The target is a YcfA family protein, or possibly one domain of it, and the binder is a nanobody, a single antibody domain that grips mainly with three loops: CDR1, CDR2 and CDR3. Both chains are numbered sequentially from their first residue.

Target sequence: MGKYEKLLFQILRGSSDANISFSDLVKLLSHFGFEMRVKGSHHIFRKDGVEERPNLQKEGSKAKPYQVKQVRNLILKYKLGDEE

Starting nanobody sequence: QVQLVESGGGLVQAGGSLRLSCAASGILSSLYFAGWYRQAPGKERELVAGIIISYGVTYYADSVKGRFTISRDNAKNTVYLQMNSLKPEDTAVYYCAAEEGPGGENSYWGQGTQVTVSS

A model of the two together, with the target as the first chain:
Amino acid sequence: MGKYEKLLFQILRGSSDANISFSDLVKLLSHFGFEMRVKGSHHIFRKDGVEERPNLQKEGSKAKPYQVKQVRNLILKYKLGDEE
Amino acid sequence: QVQLVESGGGLVQAGGSLRLSCAASGILSSLYFAGWYRQAPGKERELVAGIIISYGVTYYADSVKGRFTISRDNAKNTVYLQMNSLKPEDTAVYYCAAEEGPGGENSYWGQGTQVTVSS
Repeated sequence: MGKYEKLLFQILRGSSDANISFSDLVKLLSHFGFEMRVKGSHHIFRKDGVEERPNLQKEGSKAKPYQVKQVRNLILKYKLGDEE
Repeated sequence: QVQLVESGGGLVQAGGSLRLSCAASGILSSLYFAGWYRQAPGKERELVAGIIISYGVTYYADSVKGRFTISRDNAKNTVYLQMNSLKPEDTAVYYCAAEEGPGGENSYWGQGTQVTVSS
């Protein structure tokens, strides 16, 4: 979990939202058990028990800050990655 | 308004240990982030250890990983940095910082405490 712990902290901290790799954000959601579909440039995520269906559009190598904020809010709301 | 007061700095020989404390006044257990930064002469301030309070996930800079441990005591409103196996390159002013929300909103800083590691 070490690689994802550092990314998780970075996302939760919220001070580097402009510097999060889009591919890393997608991998983190997959690690949390989201299923992904790609429609054009849109990456659409779904997970049982999670009401929201994030729709992340790739526009270069970096995620947009609003996408990072969206993922952060999901992590906090559902305690994603907290197996206790 | 929240105030942070660091203590525990000092002079120590290489290989030694120190425990830094950051006592918070007016901080309730609802803080979002707490962390320790350090700044050596001629260098930029860097985050060496941090914790997301409500979630529990921690961060350590690569240069201190395995040697430093951040922790907190909610009853005492205090954040700690246990520093083991200290090296001369750990010499710096160490600052406690806290934030009320993501993105550095309503951040607070302590005055700093000097840590000097002699060889």

The site on the target combines two kinds of surface. Its helices supply greasy side chains (L8, F9, L12, I75, L76) alongside charged ones (E5, R13, R72). Its loops add G14, S15 and the stretch K79, L80, G81, D82, E83, E84. In the starting nanobody, CDR1 brings Y32 to target L12 and F33 to F9 and R13. CDR2 lays I52, Y55, V57 and Y59 over the greasy helical surface, and Y55 also hydrogen-bonds to the backbone of L80. In CDR3, E99 forms a salt bridge with target R13, P102 touches target R72, and the backbone of G103 hydrogen-bonds with that of R13. Framework residue Y37 also hydrogen-bonds to R13.

Every structure and binding outcome here is a computer estimate; nothing has been measured in the laboratory. Each design below is built on the best design so far and compared with it.

The first design carries I52L, in CDR2. It is predicted to bind more weakly, so I52 stays. Both side chains rest on target F9 and L12, but with leucine, neighboring Y55 loses its contact with K79 and its hydrogen bond to the L80 backbone. The two residues are equally greasy and differ only in where they branch, so shape is the likelier cause.

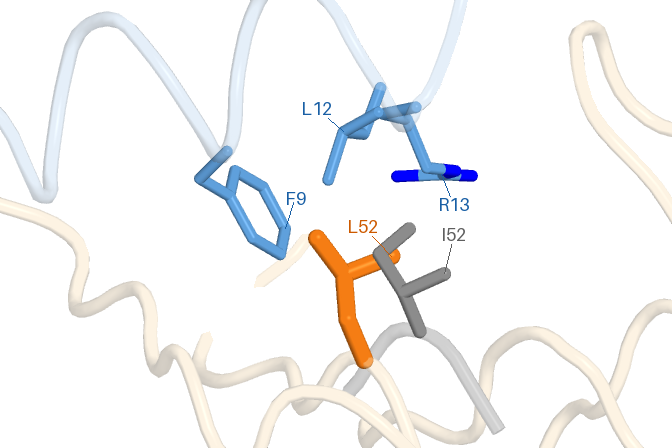
Binder I52L, with the old side chain gray, the new one orange, and target residues F9, L12 and R13 blue. In every panel, a dashed line is a polar contact in that particular model; some don't hold up in repeat predictions, and the text doesn't count them.

The next design joins F33Y in CDR1 to Y55W in CDR2. Computed binding goes up, and this pair becomes the best design so far. Y33 keeps the contacts of F33, with target F9 and R13. W55 gives up L8 but reaches L76, G81 and D82, and keeps its hydrogen bond to the L80 backbone. Nearby, V57 now touches E5, and the backbone of T58 hydrogen-bonds to E5. Tryptophan's larger aromatic surface may help, but the pair alone cannot divide the credit.

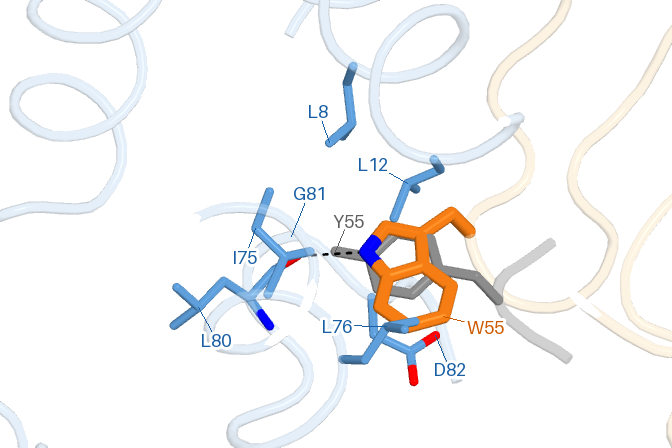
Binder Y55W beside target residues L8, L12, I75, L76, L80, G81 and D82.

Y33Q replaces the new CDR1 tyrosine with a polar, non-aromatic side chain. The mutation is expected to hurt binding and is dropped. Y33 lies against F9 and R13; Q33 instead hydrogen-bonds to the backbone of R13. The whole pose shifts, and W55 loses both L76 and its hydrogen bond to L80. One hydrogen bond probably does not repay the lost aromatic contact.

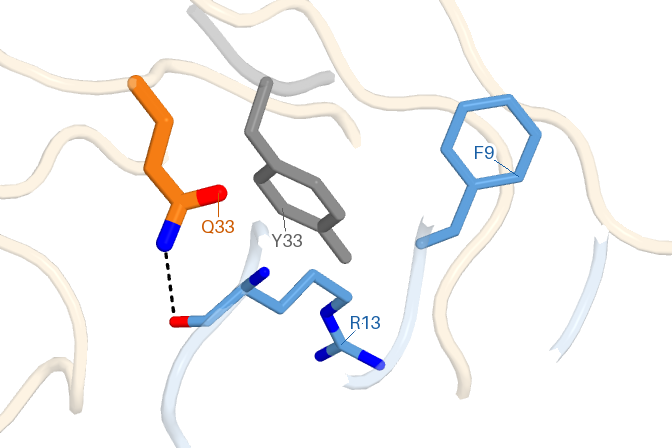
Binder Y33Q beside target residues F9 and R13.

The next design is Y32D + G104K, one mutation in CDR1 and one in CDR3. It is predicted to destabilize the complex severely, and neither mutation is kept. Y32 had touched L12 and L76 and hydrogen-bonded to the L12 backbone, while G104 only grazed R13. The model cannot place this variant reliably, so its new contacts are unknown. Putting a charge where Y32 met greasy residues is a plausible problem, as is adding a lysine near target R13, but the two effects cannot be separated.

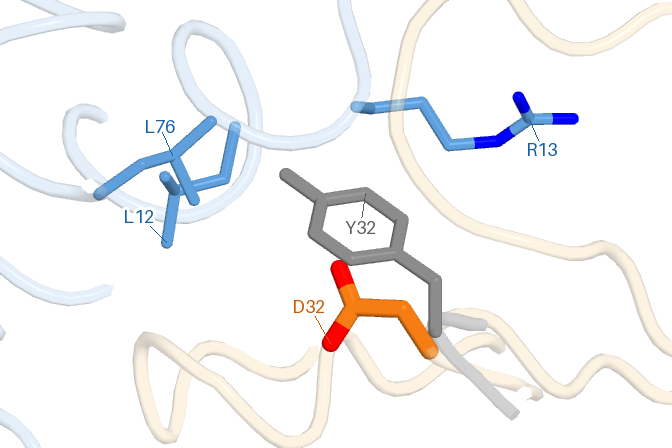
Binder Y32D laid onto the earlier design's pose, with target residues L12, R13 and L76.

W55F + E100R pairs a CDR2 mutation with one in CDR3. Predicted binding is weaker, and W55 and E100 remain. F55 keeps much of the greasy contact but loses G81 and the hydrogen bond to L80, which phenylalanine has no polar group to make. The contacts of V57 and T58 with E5 disappear too. Position 100 has no steady contact with the target before or after, so suspicion falls on position 55, though this pair cannot prove it.

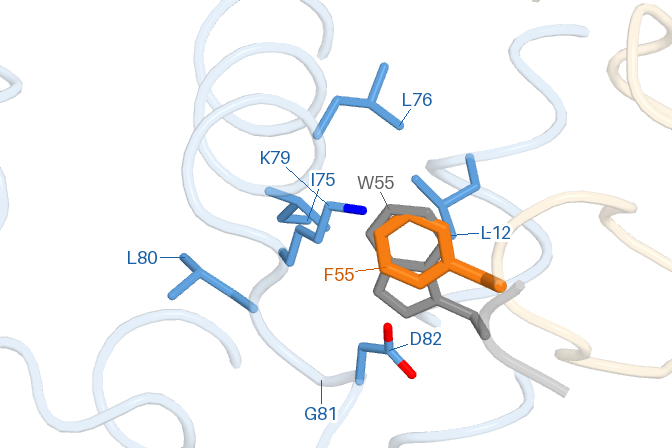
Binder W55F beside target residues L12, I75, L76, K79, L80, G81 and D82.

W55Y tests position 55 alone, returning it to the starting tyrosine while Y33 stays. Computed binding goes down, so tryptophan is kept. Y55 even gains contact with L8 and a hydrogen bond to the D82 backbone, yet it loses L76, and V57 and T58 again let go of E5. The smaller ring probably covers less of the surface. This also indicates that tryptophan contributed to the earlier gain; what F33Y added is still unresolved.

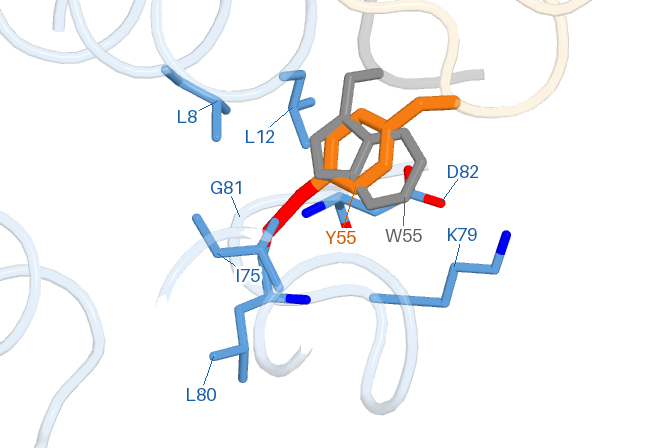
Binder W55Y beside target residues L8, L12, I75, K79, L80, G81 and D82.

V57R + P102E changes CDR2 and CDR3 together. Predicted binding is about the same, and the best design so far is left as it was. V57 had rested on E5, L8 and F9; R57 trades those for a hydrogen bond to the G81 backbone. E102 keeps touching target R72 and adds a salt bridge to it. Meanwhile Y32 loses L76, and W55 loses G81 and its bond to L80. The gains and losses seem to cancel.

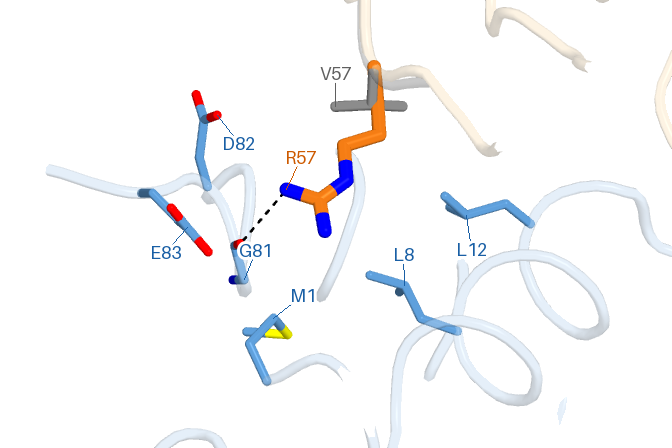
Binder V57R, with the old binder laid onto the new pose, and target residues M1, L8, L12, G81, D82 and E83.

P102E on its own comes next, with V57 back in place. This mutation is expected to hurt binding badly, and P102 stays. E102 still touches target R72, but without the salt bridge seen in the pair. Y32 loses L76, W55 loses its hydrogen bond to L80, and V57 loses E5. Opposite charges alone would suggest a benefit here, and the contacts do not fully explain so large a drop. The effect of this mutation evidently depends on what sits at position 57.

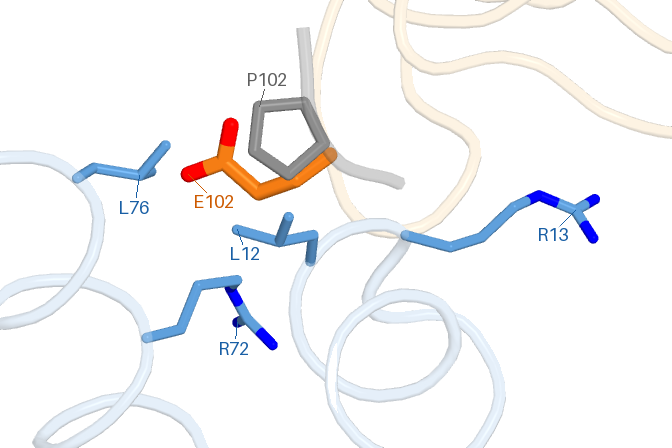
Binder P102E beside target residues L12, R13, R72 and L76.

S54R places a long, positively charged side chain in CDR2. It is predicted to stabilize the complex and is carried forward. S54 had only slight contact with D82, E83 and E84. R54 reaches K79, D82 and E84 and forms a salt bridge with D82. A positive charge suits this acidic stretch, which probably accounts for the gain.

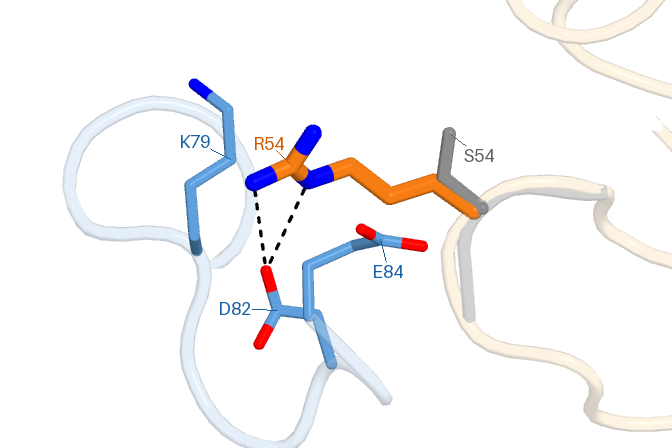
Binder S54R beside target residues K79, D82 and E84.

E99D shortens an acidic side chain in CDR3 while keeping its charge. The design is predicted to bind more tightly and becomes the best design so far. The salt bridge with target R13 survives, I52 now touches R13 as well, and N106 hydrogen-bonds to it. The shorter acid may simply fit better beside R13.

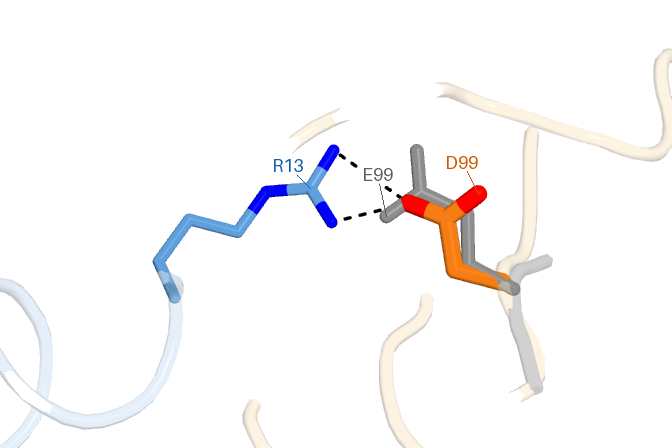
Binder E99D beside target residue R13.

R54E reverses the charge at position 54. Predicted binding is weaker, and R54 is retained. In the current best design, R54 forms salt bridges with both D82 and E84, and its backbone hydrogen-bonds with that of E83. E54 finds a new partner in K79 but sits close to D82, which carries the same negative charge. The salt bridge between the binder's own framework R72 and target E83 is lost as well. Repulsion from the acidic stretch likely outweighs the bond to K79.

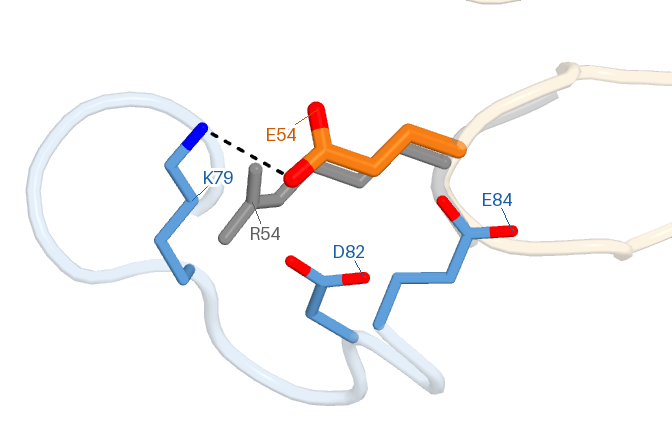
Binder R54E beside target residues K79, D82 and E84.

Y32F removes only a hydroxyl group from CDR1. The computed result is essentially level, so Y32 stays. F32 still covers L12 and L76, and only the hydrogen bond to the L12 backbone goes. At this position the aromatic contact seems to matter more than that bond.

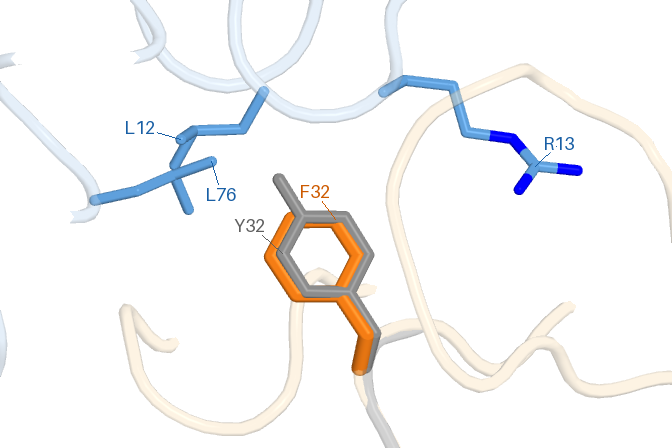
Binder Y32F beside target residues L12, R13 and L76.

D99Y swaps the CDR3 acid for a bulky, uncharged aromatic. Computed binding falls sharply, and D99 is kept. The salt bridge with R13 vanishes, leaving Y99 with only a glancing contact there. N106 loses its hydrogen bond to R13, and R54 loses its salt bridge with E84, while P102 gains contact with L76. Losing the negative charge opposite R13 is the simplest explanation.

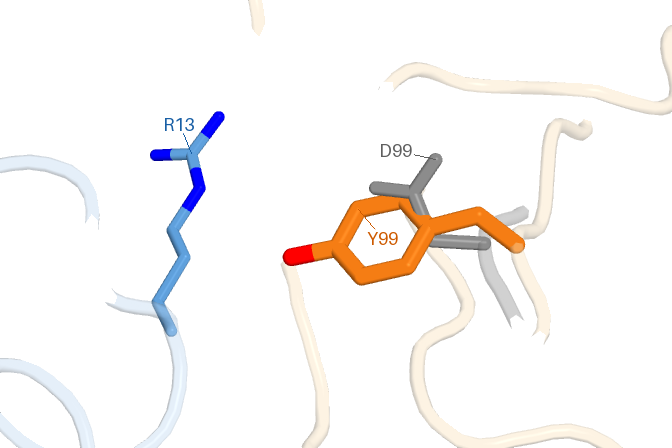
Binder D99Y beside target residue R13.

W55F returns, now alone and in the improved design. It is predicted to destabilize the complex strongly, so W55 holds its place. F55 loses L8 and the hydrogen bond to L80. R54 also loses its contact and salt bridge with D82, and I52 lets go of R13. The smaller ring, with no polar group, seems a poor substitute for tryptophan.

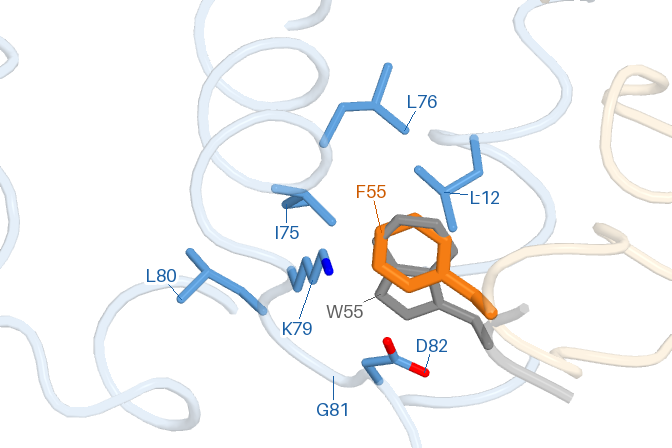
Binder W55F in the improved design, beside target residues L12, I75, L76, K79, L80, G81 and D82.

W55K + V57R puts two positive charges into CDR2. The pair is expected to hurt binding severely, and both original residues remain. W55 and V57 together cover much of the greasy surface, from E5, L8 and F9 across to I75 and L76. The model gives no trustworthy placement for the variant, so the new contacts cannot be read. Exchanging greasy cover for charge is a likely cause, but the share of each mutation is unknown.

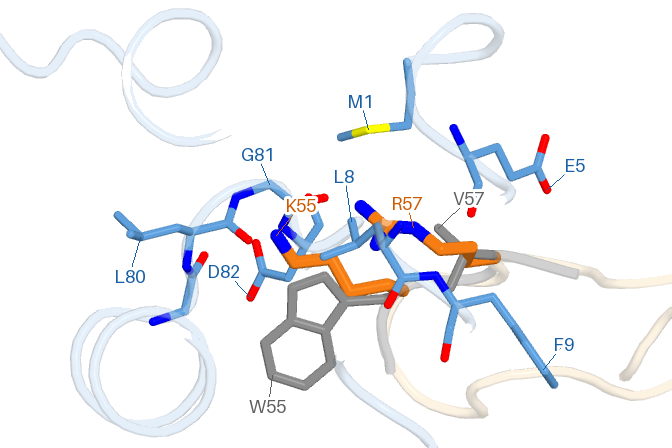
Binder W55K and V57R laid onto the earlier design's pose, with target residues M1, E5, L8, F9, K79, L80, G81 and D82.

G103F replaces the smallest residue in CDR3 with a large aromatic. Predicted binding is much weaker, and G103 stays. The backbone hydrogen bond between G103 and R13 is lost, F103 only brushes target R72, and P102 loses its own contact with that arginine. The added bulk probably does not fit here.

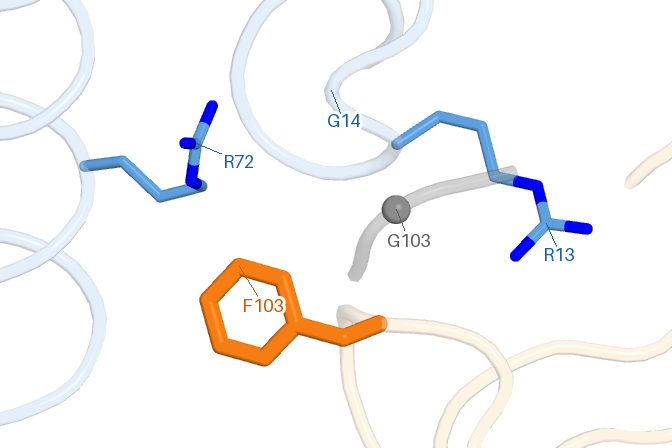
Binder G103F beside target residues R13, G14 and R72.

The best design overall is therefore the starting nanobody with F33Y, Y55W, S54R and E99D, and it is predicted to bind far more tightly than the start.

Final nanobody sequence: QVQLVESGGGLVQAGGSLRLSCAASGILSSLYYAGWYRQAPGKERELVAGIIIRWGVTYYADSVKGRFTISRDNAKNTVYLQMNSLKPEDTAVYYCAADEGPGGENSYWGQGTQVTVSS

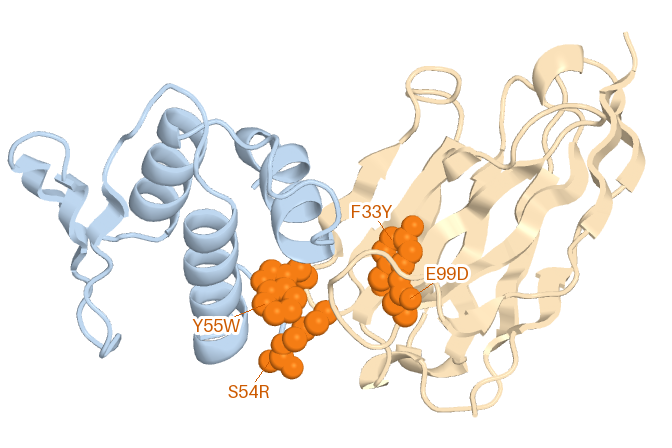
The whole final complex, with the target pale blue, the binder pale orange, and the side chains that differ from the start shown as orange spheres.

What does this target want from a binder? The predictions favor a broad aromatic at position 55, over L12, I75 and L76: tryptophan does better there than tyrosine or phenylalanine. Position 33 favors an aromatic against F9 and R13 over glutamine, though tyrosine was never separated from its partner mutation as an improvement on phenylalanine. At 32, tyrosine and phenylalanine are predicted to do equally well; aspartate fared badly, but only alongside G104K. Position 52 prefers isoleucine to leucine.

Charge should mirror the target. Position 54 favors arginine facing D82 and E84, not glutamate. Position 99 favors a short acid facing target R13, with aspartate ahead of glutamate and tyrosine far behind. Opposite charge is no guarantee, however: P102E, facing target R72, is predicted to be costly alone yet roughly neutral with V57R. Position 103 favors glycine over bulky phenylalanine. As for V57, arginine there was tried only in pairs, so the safest reading is to keep the valine, and to be wary of placing charge over the greasy helical surface.